# An antibody Fv against the transcriptional regulator YneJ

Target, YneJ from Gammaproteobacteria: MDLTQLEMFNAVAEAGSITQAAAKVHRVPSNLTTRLRQLETELGVDLFIRENQRLRLSPAGHNFYAIANKFSR

Starting Fv, with heavy (H:) and light (L:) chains each numbered sequentially: VH: QVQLQQSGPRLVRPSQTLSLTCAISGDSVNTDLVGWSWIRQSPSRGLEWLGRTLYLGGWENKYAVSVESRITVNPDTSRNQFTLQLNSVTPEDTALYYCARIRHEINYKAPFDYWGQGTLVTVSS VL: QSALTQPASVSGSPGQSITISCTGTSSNIGGGYPVHWYQQHPDKAPKVLLYETRPYSSGVSSRFSGSKSGNTASLTISGLQAEDQADYHCQSADPNKEWVFGGGTKLTVL

Backbone model:
């Protein structure tokens, strides 16, 4: 996994939407979707769940968020 | 240095449960971002990934669709090992079984970097 | 049938270069998932040879190299030696969050 995937992951986790996160990190939404899918495939887990038209962290997503913020410091 | 040591029976009868153990030294089964997998090899199917347990602040399991109704992979932190249980075996489950590690890291696309020695399991009457 | 297609066998003479192909689909290799290569000598466990296109460690000869284009990855062995006689496996991932392997290639050094 790479630092760009972690940046995109954090942006989506905080915004709750691909579109809003893409705007924040200055990327197109399809790029975020592709890179996050690759991250989830690399780890073999779902980091997000869809709830009421929003993306929320799964239980694995919450744990990964805590670990990812340790690496970015 | 990481080493994976396999143990378990070599002969299993059809309809029984295949159970194998992989003991870990030089690493911990509950290390963050480390996955522990079972992979089997047969002449007809080559290498086939079966399933994995991953520690990510908690246990995350993933199984291959082909066996997901029959497989369980369990970590054991007290013995620093993980196990395979494959239920309802048939002769098609005859294979050489390996355990293997995947360690996820930043700026690194992780392969299966350490493998056990292999256990040939025959499923026969 | 393996998710990734490899030739069943290849052969070469000492000192030659050979290439082993690994062909997937737009869903795995063509979808940007990494390809890794494993070497397996008789009666031994597979050993990681390349991660992506590069030797995994300093213990892997620089004679081994990889490339990836479209749906196909390739392992190239230059300056072929008798000790290179082994089975070679490619591995990738797919969108179902599974690890997938090629069928394996037996390399014979003549």
């Amino acid at each position: 996994m790479d630092l760009t995937q972690l940046e995109m992951f954090n942006a989506v986790a905080e915004a709750g939407s691909i579109t809003q996160a893409a705007a924040k990190v200055h990327r197109v939404p399809s790029n975020l979707t592709t890179r996050l899918r690759q991250l989830e495939t690399e780890l073999g887990v779902d980091l997000f769940i869809r709830e009421n038209q929003r993306l929320r962290l799964s239980p694995a997503g919450h744990n990964f968020y805590a670990i990812a913020n340790k690496f970015s410091r | 240095q990481v080493q994976l040591q396999q143990s378990g029976p070599r002969l299993v009868r059809p309809s029984q449960t295949l159970s194998l153990t992989c003991a870990i030294s030089g690493d911990s089964v509950n290390t963050d971002l480390v996955g522990w997998s079972w992979i089997r090899q047969s002449p007809s199917r080559g290498l086939e990934w079966l399933g994995r347990t991953l520690y990510l602040g908690g246990w995350e399991n993933k199984y291959a669709v082909s066996v997901e109704s029959r497989i369980t992979v369990n970590p054991d932190t007290s013995r620093n090992q993980f196990t395979l249980q494959l239920n309802s075996v048939t002769p098609e489950d005859t294979a050489l079984y390996y355990c293997a590690r995947i360690r996820h890291e930043i700026n690194y696309k992780a392969p299966f970097d350490y493998w056990g020695q292999g256990t040939l399991v025959t499923v026969s009457s | 049938q393996s998710a990734l297609t490899q030739p069943a066998s290849v052969s070469g003479s000492p000192g030659q270069s050979i290439t082993i192909s690994c062909t997937g689909t737009s869903s795995n290799i063509g979808g940007g998932y990494p390809v890794h290569w494993y070497q397996q000598h008789p009666d031994k466990a597979p050993k990681v040879l390349l991660y992506e296109t590069r030797p995994y460690s300093s213990g892997v000869s620089s004679r081994f190299s990889g490339s990836k284009s479209g749906n196909t990855a390739s392992l190239t062995i230059s300056g072929l030696q008798a000790e290179d006689q082994a089975d070679y496996h490619c591995q990738s991932a797919d969108p179902n969050k599974e690890w997938v392997f090629g069928g394996g290639t037996k390399l014979t050094v003549l």

Every structure and outcome here is a computed prediction, and none was measured at the bench.

## Trial 1: H:Arg52Asp/L:Gly32Ser

H:Arg52, in CDR-H2, hydrogen-bonds to the backbone of target Leu43 and Gly44, while L:Gly32, in CDR-L1, grazes target Gln38. With aspartate and serine in their places, the modelled interaction gets far weaker, and the starting design remains the incumbent.

The variant has no reliable placement on the target. Aspartate cannot donate hydrogen bonds to backbone carbonyls as arginine can, which is a likely cause, though the serine may contribute.

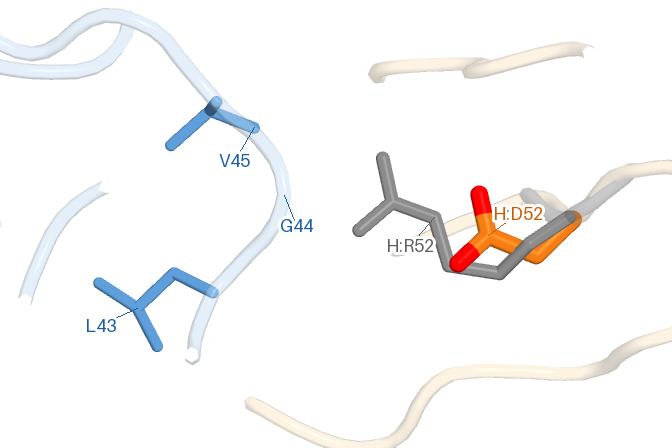
H:Arg52Asp laid onto the incumbent's pose, with the old side chain gray, the new one orange, and target Leu43, Gly44 and Val45 blue. Each close-up shows one of several predicted models, with close polar atoms joined by dashes; the text follows the consensus of the predictions, so the two can differ.

## Trial 2: H:Glu60Thr/H:Ile106Met

H:Glu60, in CDR-H2, rests against target Val45 and Ala60, and H:Ile106, in CDR-H3, sits among target Leu3, Leu6 and Phe71. This variant is expected to be a much weaker binder.

Its pose is too uncertain to read. Flexible methionine may fit the hydrophobic patch poorly, or threonine may fall short of the glutamate's partners.

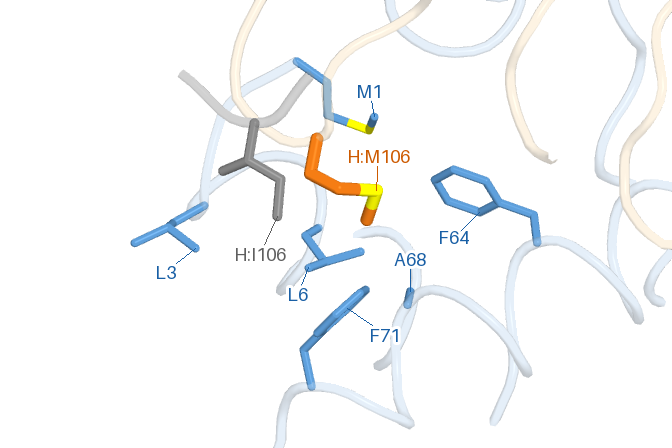
H:Ile106Met among target residues including Leu3, Leu6 and Phe71.

## Trial 3: H:Ile106Asp/L:Lys97Arg

Aspartate replaces the isoleucine facing target Leu3, Leu6 and Phe71. Arginine replaces a CDR-L3 lysine that lies along target Glu40, Gly44 and Val45 and forms a salt bridge with target Asp46. The modelled interaction weakens sharply.

No dependable complex emerges. Since arginine keeps the positive charge, the likelier culprit is the carboxylate placed among hydrophobic side chains, but the edits are not separated.

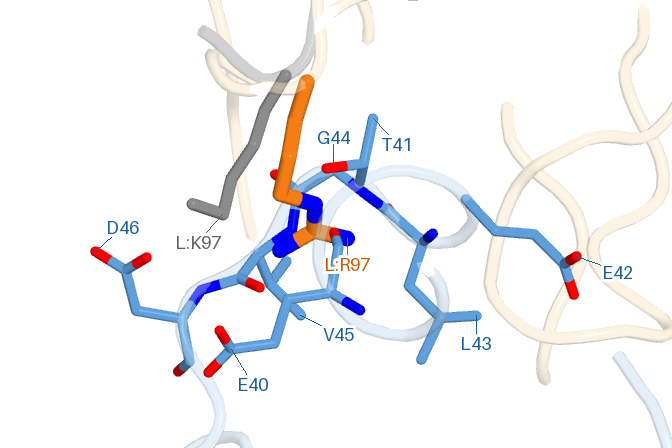
L:Lys97Arg laid onto the incumbent's pose, beside target Glu40 through Asp46.

## Trial 4: H:Gly57Asn/H:Ile106Pro

H:Gly57, in CDR-H2, just brushes target Asn63 and Ile67, and it changes together with the isoleucine on the hydrophobic patch. The result is expected to bind far more weakly than the incumbent.

The prediction does not settle on an orientation. Proline could distort CDR-H3, and asparagine could crowd the target helix beside CDR-H2.

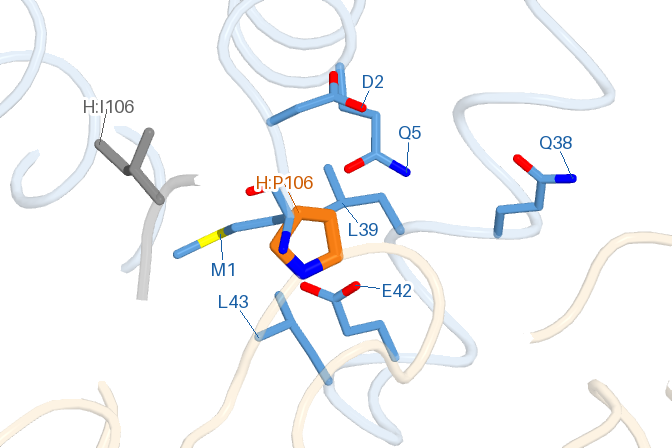
H:Ile106Pro overlaid on the incumbent's pose, with target residues including Met1, Glu42 and Leu43.

## Trial 5: H:Gly57Gln

Here the glycine beside target Asn63 and Ile67 changes alone. Glutamine makes the modelled interaction much weaker.

There are no trustworthy contacts to inspect, but this edit by itself is enough to do the damage. The site may lack room for a long side chain, or the loop may need a backbone conformation that glycine adopts most easily.

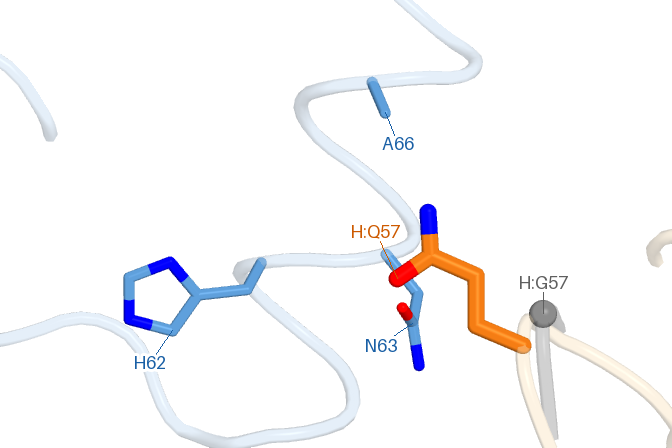
H:Gly57Gln laid onto the incumbent's pose, near target His62, Asn63 and Ala66.

## Trial 6: H:Leu54Tyr/L:Gly31Gln

H:Leu54, in CDR-H2, lightly touches target Leu43 and Val45, and the backbone of L:Gly31, in CDR-L1, hydrogen-bonds to target Gln38. The pair of edits is expected to give a weaker binder.

The tyrosine leans on target Val45, the glutamine keeps the backbone bond, and L:Lys97 gains contact with target Thr41. These contacts do not explain the decline.

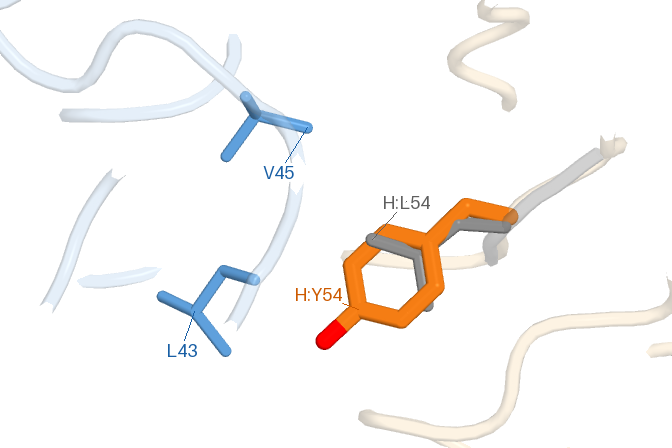
H:Leu54Tyr beside target Leu43 and Val45.

## Trial 7: H:Asp32Asn

H:Asp32, in CDR-H1, lies against target Ile67. With the amide replacing the acid, the modelled interaction gets stronger, and this variant becomes the incumbent.

Asparagine touches the same isoleucine. The gain plausibly comes from removing a charge while keeping the shape, since a neutral group costs less to desolvate against a hydrophobic surface.

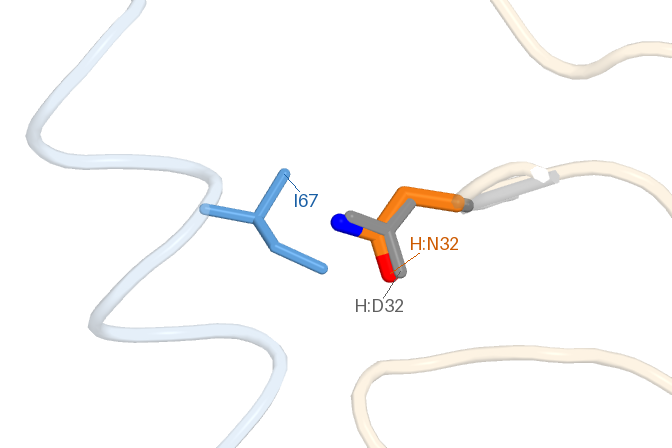
H:Asp32Asn next to target Ile67.

## Trial 8: H:Gly57His/L:Ala93Tyr

Rings replace two small residues: H:Gly57, which skims target Asn63 and Ile67, and L:Ala93 in CDR-L3, which just reaches target Thr41. Against the new incumbent, the modelled interaction is far weaker.

The Fv cannot be placed with confidence. Histidine probably meets the same difficulty as glutamine at H:57, although the tyrosine may also be too bulky.

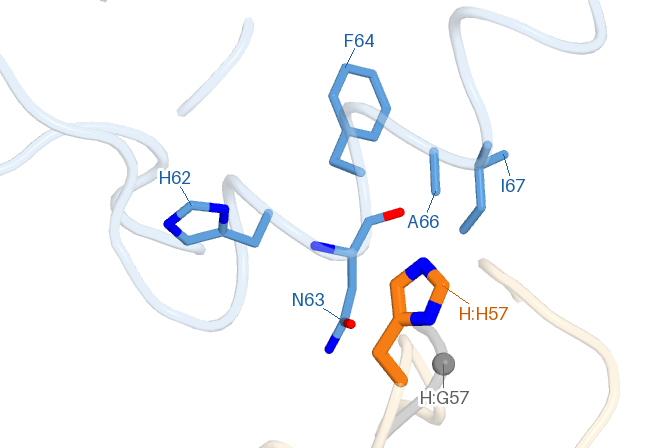
H:Gly57His overlaid on the incumbent's pose, with target residues including Asn63, Phe64 and Ile67.

## Trial 9: H:Lys109Glu

H:Lys109, in CDR-H3, forms a salt bridge with target Glu42 in the starting model, though in the incumbent it only grazes that residue and target Met1. Reversing its charge is expected to make a much weaker binder.

The resulting pose is unreliable. Repulsion from target Glu42 is a reasonable explanation, as charges interact even without close packing.

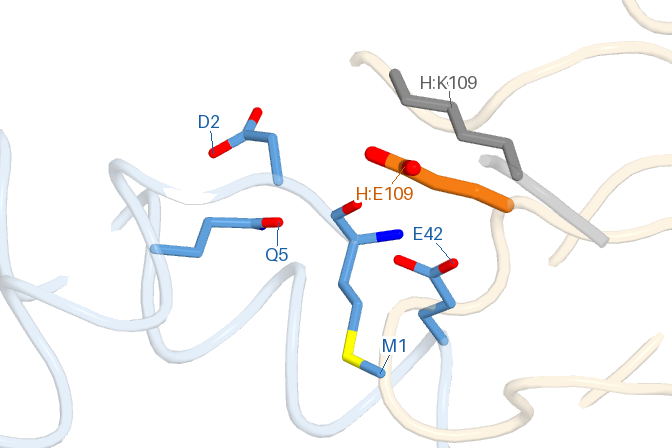
H:Lys109Glu laid onto the incumbent's pose, near target Met1, Asp2, Gln5 and Glu42.

## Trial 10: H:Ala110Ile

The next CDR-H3 residue, H:Ala110, makes glancing contact with target Glu42. Isoleucine here leaves the modelled interaction far weaker.

The larger side chain finds no consistent partner on the target, so direct contacts say little about a loss this large. Its branched bulk may disturb the loop's conformation.

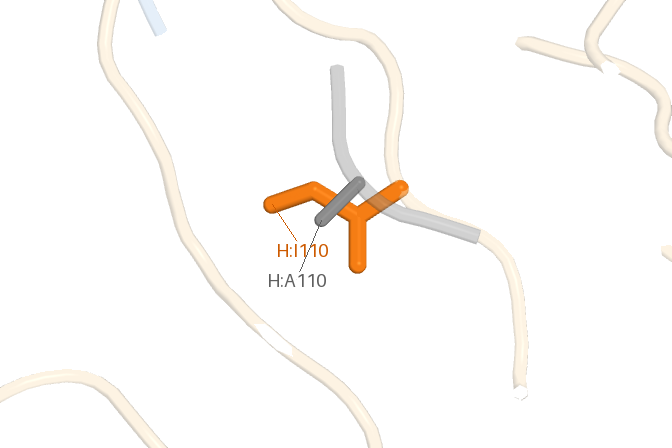
H:Ala110Ile, with no target residue close enough to draw.

## Trial 11: H:Gly57Ser

Serine adds a small side chain where glycine brushes target Asn63 and Ile67. The variant is expected to be a weaker binder.

It presses against target Asn63, and H:Glu105 gains a backbone hydrogen bond with target Met1, yet the added contacts bring no net benefit. The penalty is milder than with glutamine, consistent with a cramped site or a turn that prefers glycine.

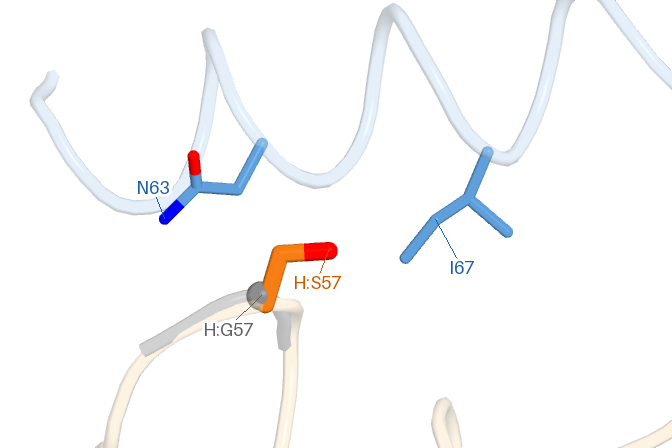
H:Gly57Ser beside target Asn63 and Ile67.

## Trial 12: H:Leu33Ile

H:Leu33, in CDR-H1, nestles among target Met1, Phe64, Ile67 and Phe71. On switching to its isomer, the modelled interaction gets weaker.

Isoleucine only skims target Met1, Phe64 and Ile67 and loses Phe71, although H:Leu56 gains packing against target Asn63. Branching closer to the backbone apparently keeps the side chain from filling this site.

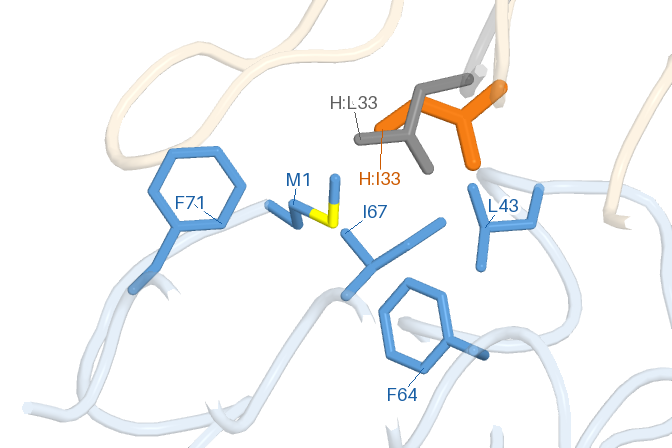
H:Leu33Ile with target Met1, Leu43, Phe64, Ile67 and Phe71.

## Trial 13: H:Leu33Trp/H:Gly57Tyr

Large aromatics replace both the leucine contacting target Met1, Phe64, Ile67 and Phe71 and the glycine near target Asn63. Expected binding is far weaker.

No convincing arrangement of the complex appears. Tryptophan may overfill the leucine's site, but the other H:57 variants suggest that the tyrosine alone could account for the loss.

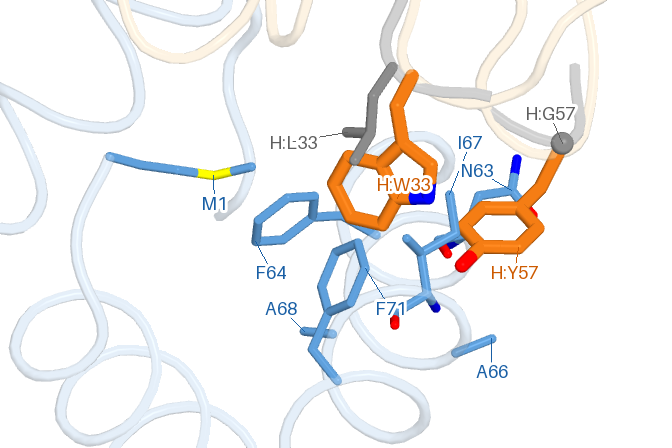
H:Leu33Trp/H:Gly57Tyr overlaid on the incumbent's pose, with target residues including Met1, Asn63, Phe64, Ile67 and Phe71.

## Trial 14: H:Leu56Gly/H:His104Gly

In the incumbent, H:Leu56 of CDR-H2 touches target Val45 and hydrogen-bonds through its backbone to target Asn63, while H:His104 of CDR-H3 lies against target Glu42 and Leu43. Removing both side chains greatly weakens the modelled interaction.

The binding mode becomes uncertain. Lost packing and more flexible loops are both plausible causes, and neither edit can be singled out.

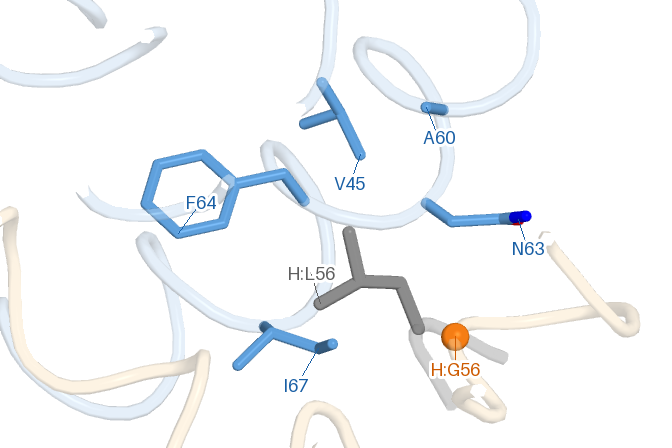
H:Leu56Gly laid onto the incumbent's pose, near target Val45, Ala60, Asn63, Phe64 and Ile67.

## Trial 15: H:Tyr108Phe

H:Tyr108, in CDR-H3, makes a backbone-to-backbone hydrogen bond with target Met1. Without its hydroxyl, the modelled interaction is essentially unchanged, and the incumbent keeps tyrosine.

Phenylalanine makes the same main-chain bond, which suggests that the hydroxyl contributes little.

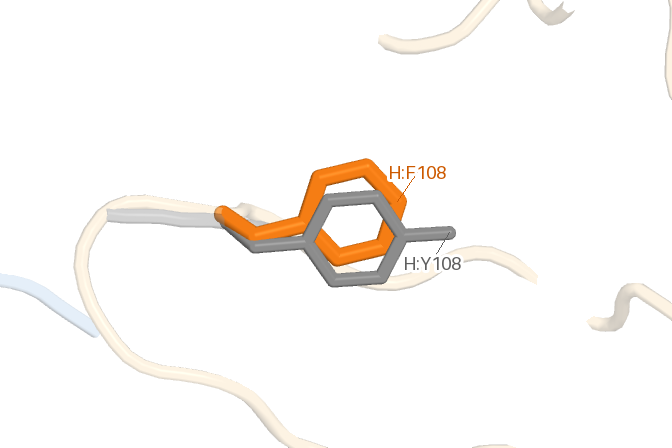
H:Tyr108Phe, with no target residue near enough to show.

## Trial 16: L:Pro34Tyr/L:Ala93Leu

L:Pro34, in CDR-L1, has no persistent target contact, and L:Ala93 only grazes target Thr41. This variant is expected to be a stronger binder, so both edits join H:Asp32Asn in the incumbent.

The leucine now rests against target Glu42, while the tyrosine finds no steady partner and L:Lys97 loses its packing with target Glu40, Gly44 and Val45. Leucine may fill space along the glutamate's aliphatic stem, but the tyrosine could help indirectly by reshaping CDR-L1, so the credit belongs to the pair.

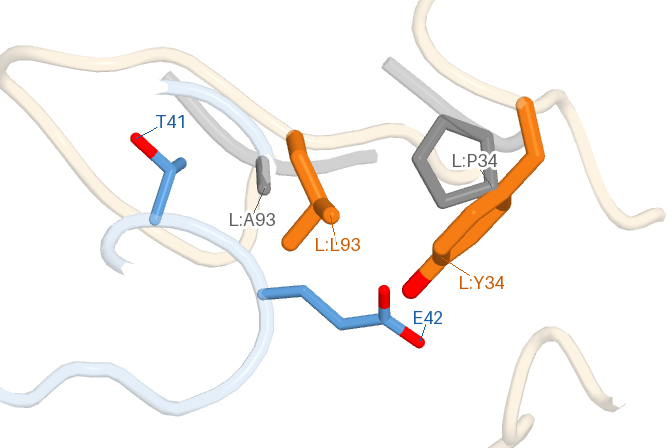
L:Pro34Tyr/L:Ala93Leu with target Thr41 and Glu42.

## Trial 17: L:Asp94Ser

L:Asp94, in CDR-L3, has only marginal contact with target Thr41. Expected binding stays about level with serine, and the incumbent is retained.

Serine touches that threonine just as lightly. L:Leu93 gains packing with target Thr41, and L:Lys97 with target Glu40 and Gly44, but these shifts seem to matter little.

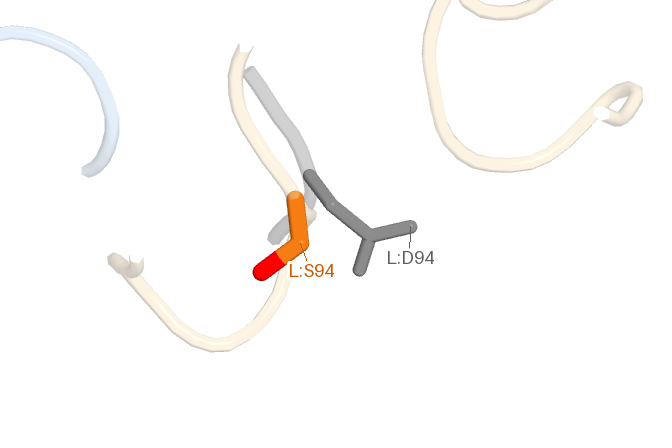
L:Asp94Ser, with no target residue within drawing range.

## The best design and what the target favors

The best design carries H:Asp32Asn/L:Pro34Tyr/L:Ala93Leu: VH: QVQLQQSGPRLVRPSQTLSLTCAISGDSVNTNLVGWSWIRQSPSRGLEWLGRTLYLGGWENKYAVSVESRITVNPDTSRNQFTLQLNSVTPEDTALYYCARIRHEINYKAPFDYWGQGTLVTVSS VL: QSALTQPASVSGSPGQSITISCTGTSSNIGGGYYVHWYQQHPDKAPKVLLYETRPYSSGVSSRFSGSKSGNTASLTISGLQAEDQADYHCQSLDPNKEWVFGGGTKLTVL

Its interface is confidently predicted, and it is expected to be a far stronger binder than the starting Fv.

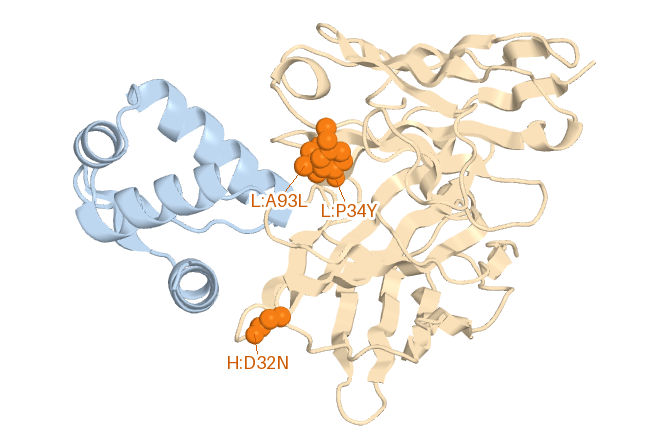
The whole final complex, with the target pale blue, the binder pale orange, and side chains that differ from the start as orange spheres.

The predictions favor well-fitted aliphatic side chains on the target's hydrophobic surface: H:Leu33 against Met1, Phe64, Ile67 and Phe71, and H:Ile106 against Leu3, Leu6 and Phe71. Beside target Ile67, neutral asparagine is preferred to aspartate at H:32. H:Leu56, H:Glu60 and H:His104 supply the surrounding packing, though they, like H:Ile106, were edited only in pairs. L:Leu93 against target Glu42 is favored in combination with L:Tyr34.

The modelled polar contacts rely heavily on backbone. H:Arg52 bonds to the main chain of target Leu43 and Gly44, and the backbones of H:Asn107 and H:Tyr108 pair with target Met1, with phenylalanine serving about equally at H:108. L:Gly31 and L:Tyr33 hold target Gln38 and Thr41.

The predictions also favor keeping glycine at H:57, small alanine at H:110 and lysine at H:109. Avoid adding a side chain at H:57, putting isoleucine at H:33 or H:110, or placing an acid at H:109 near target Glu42. Even a position that scarcely touches this target can be demanding about size and charge.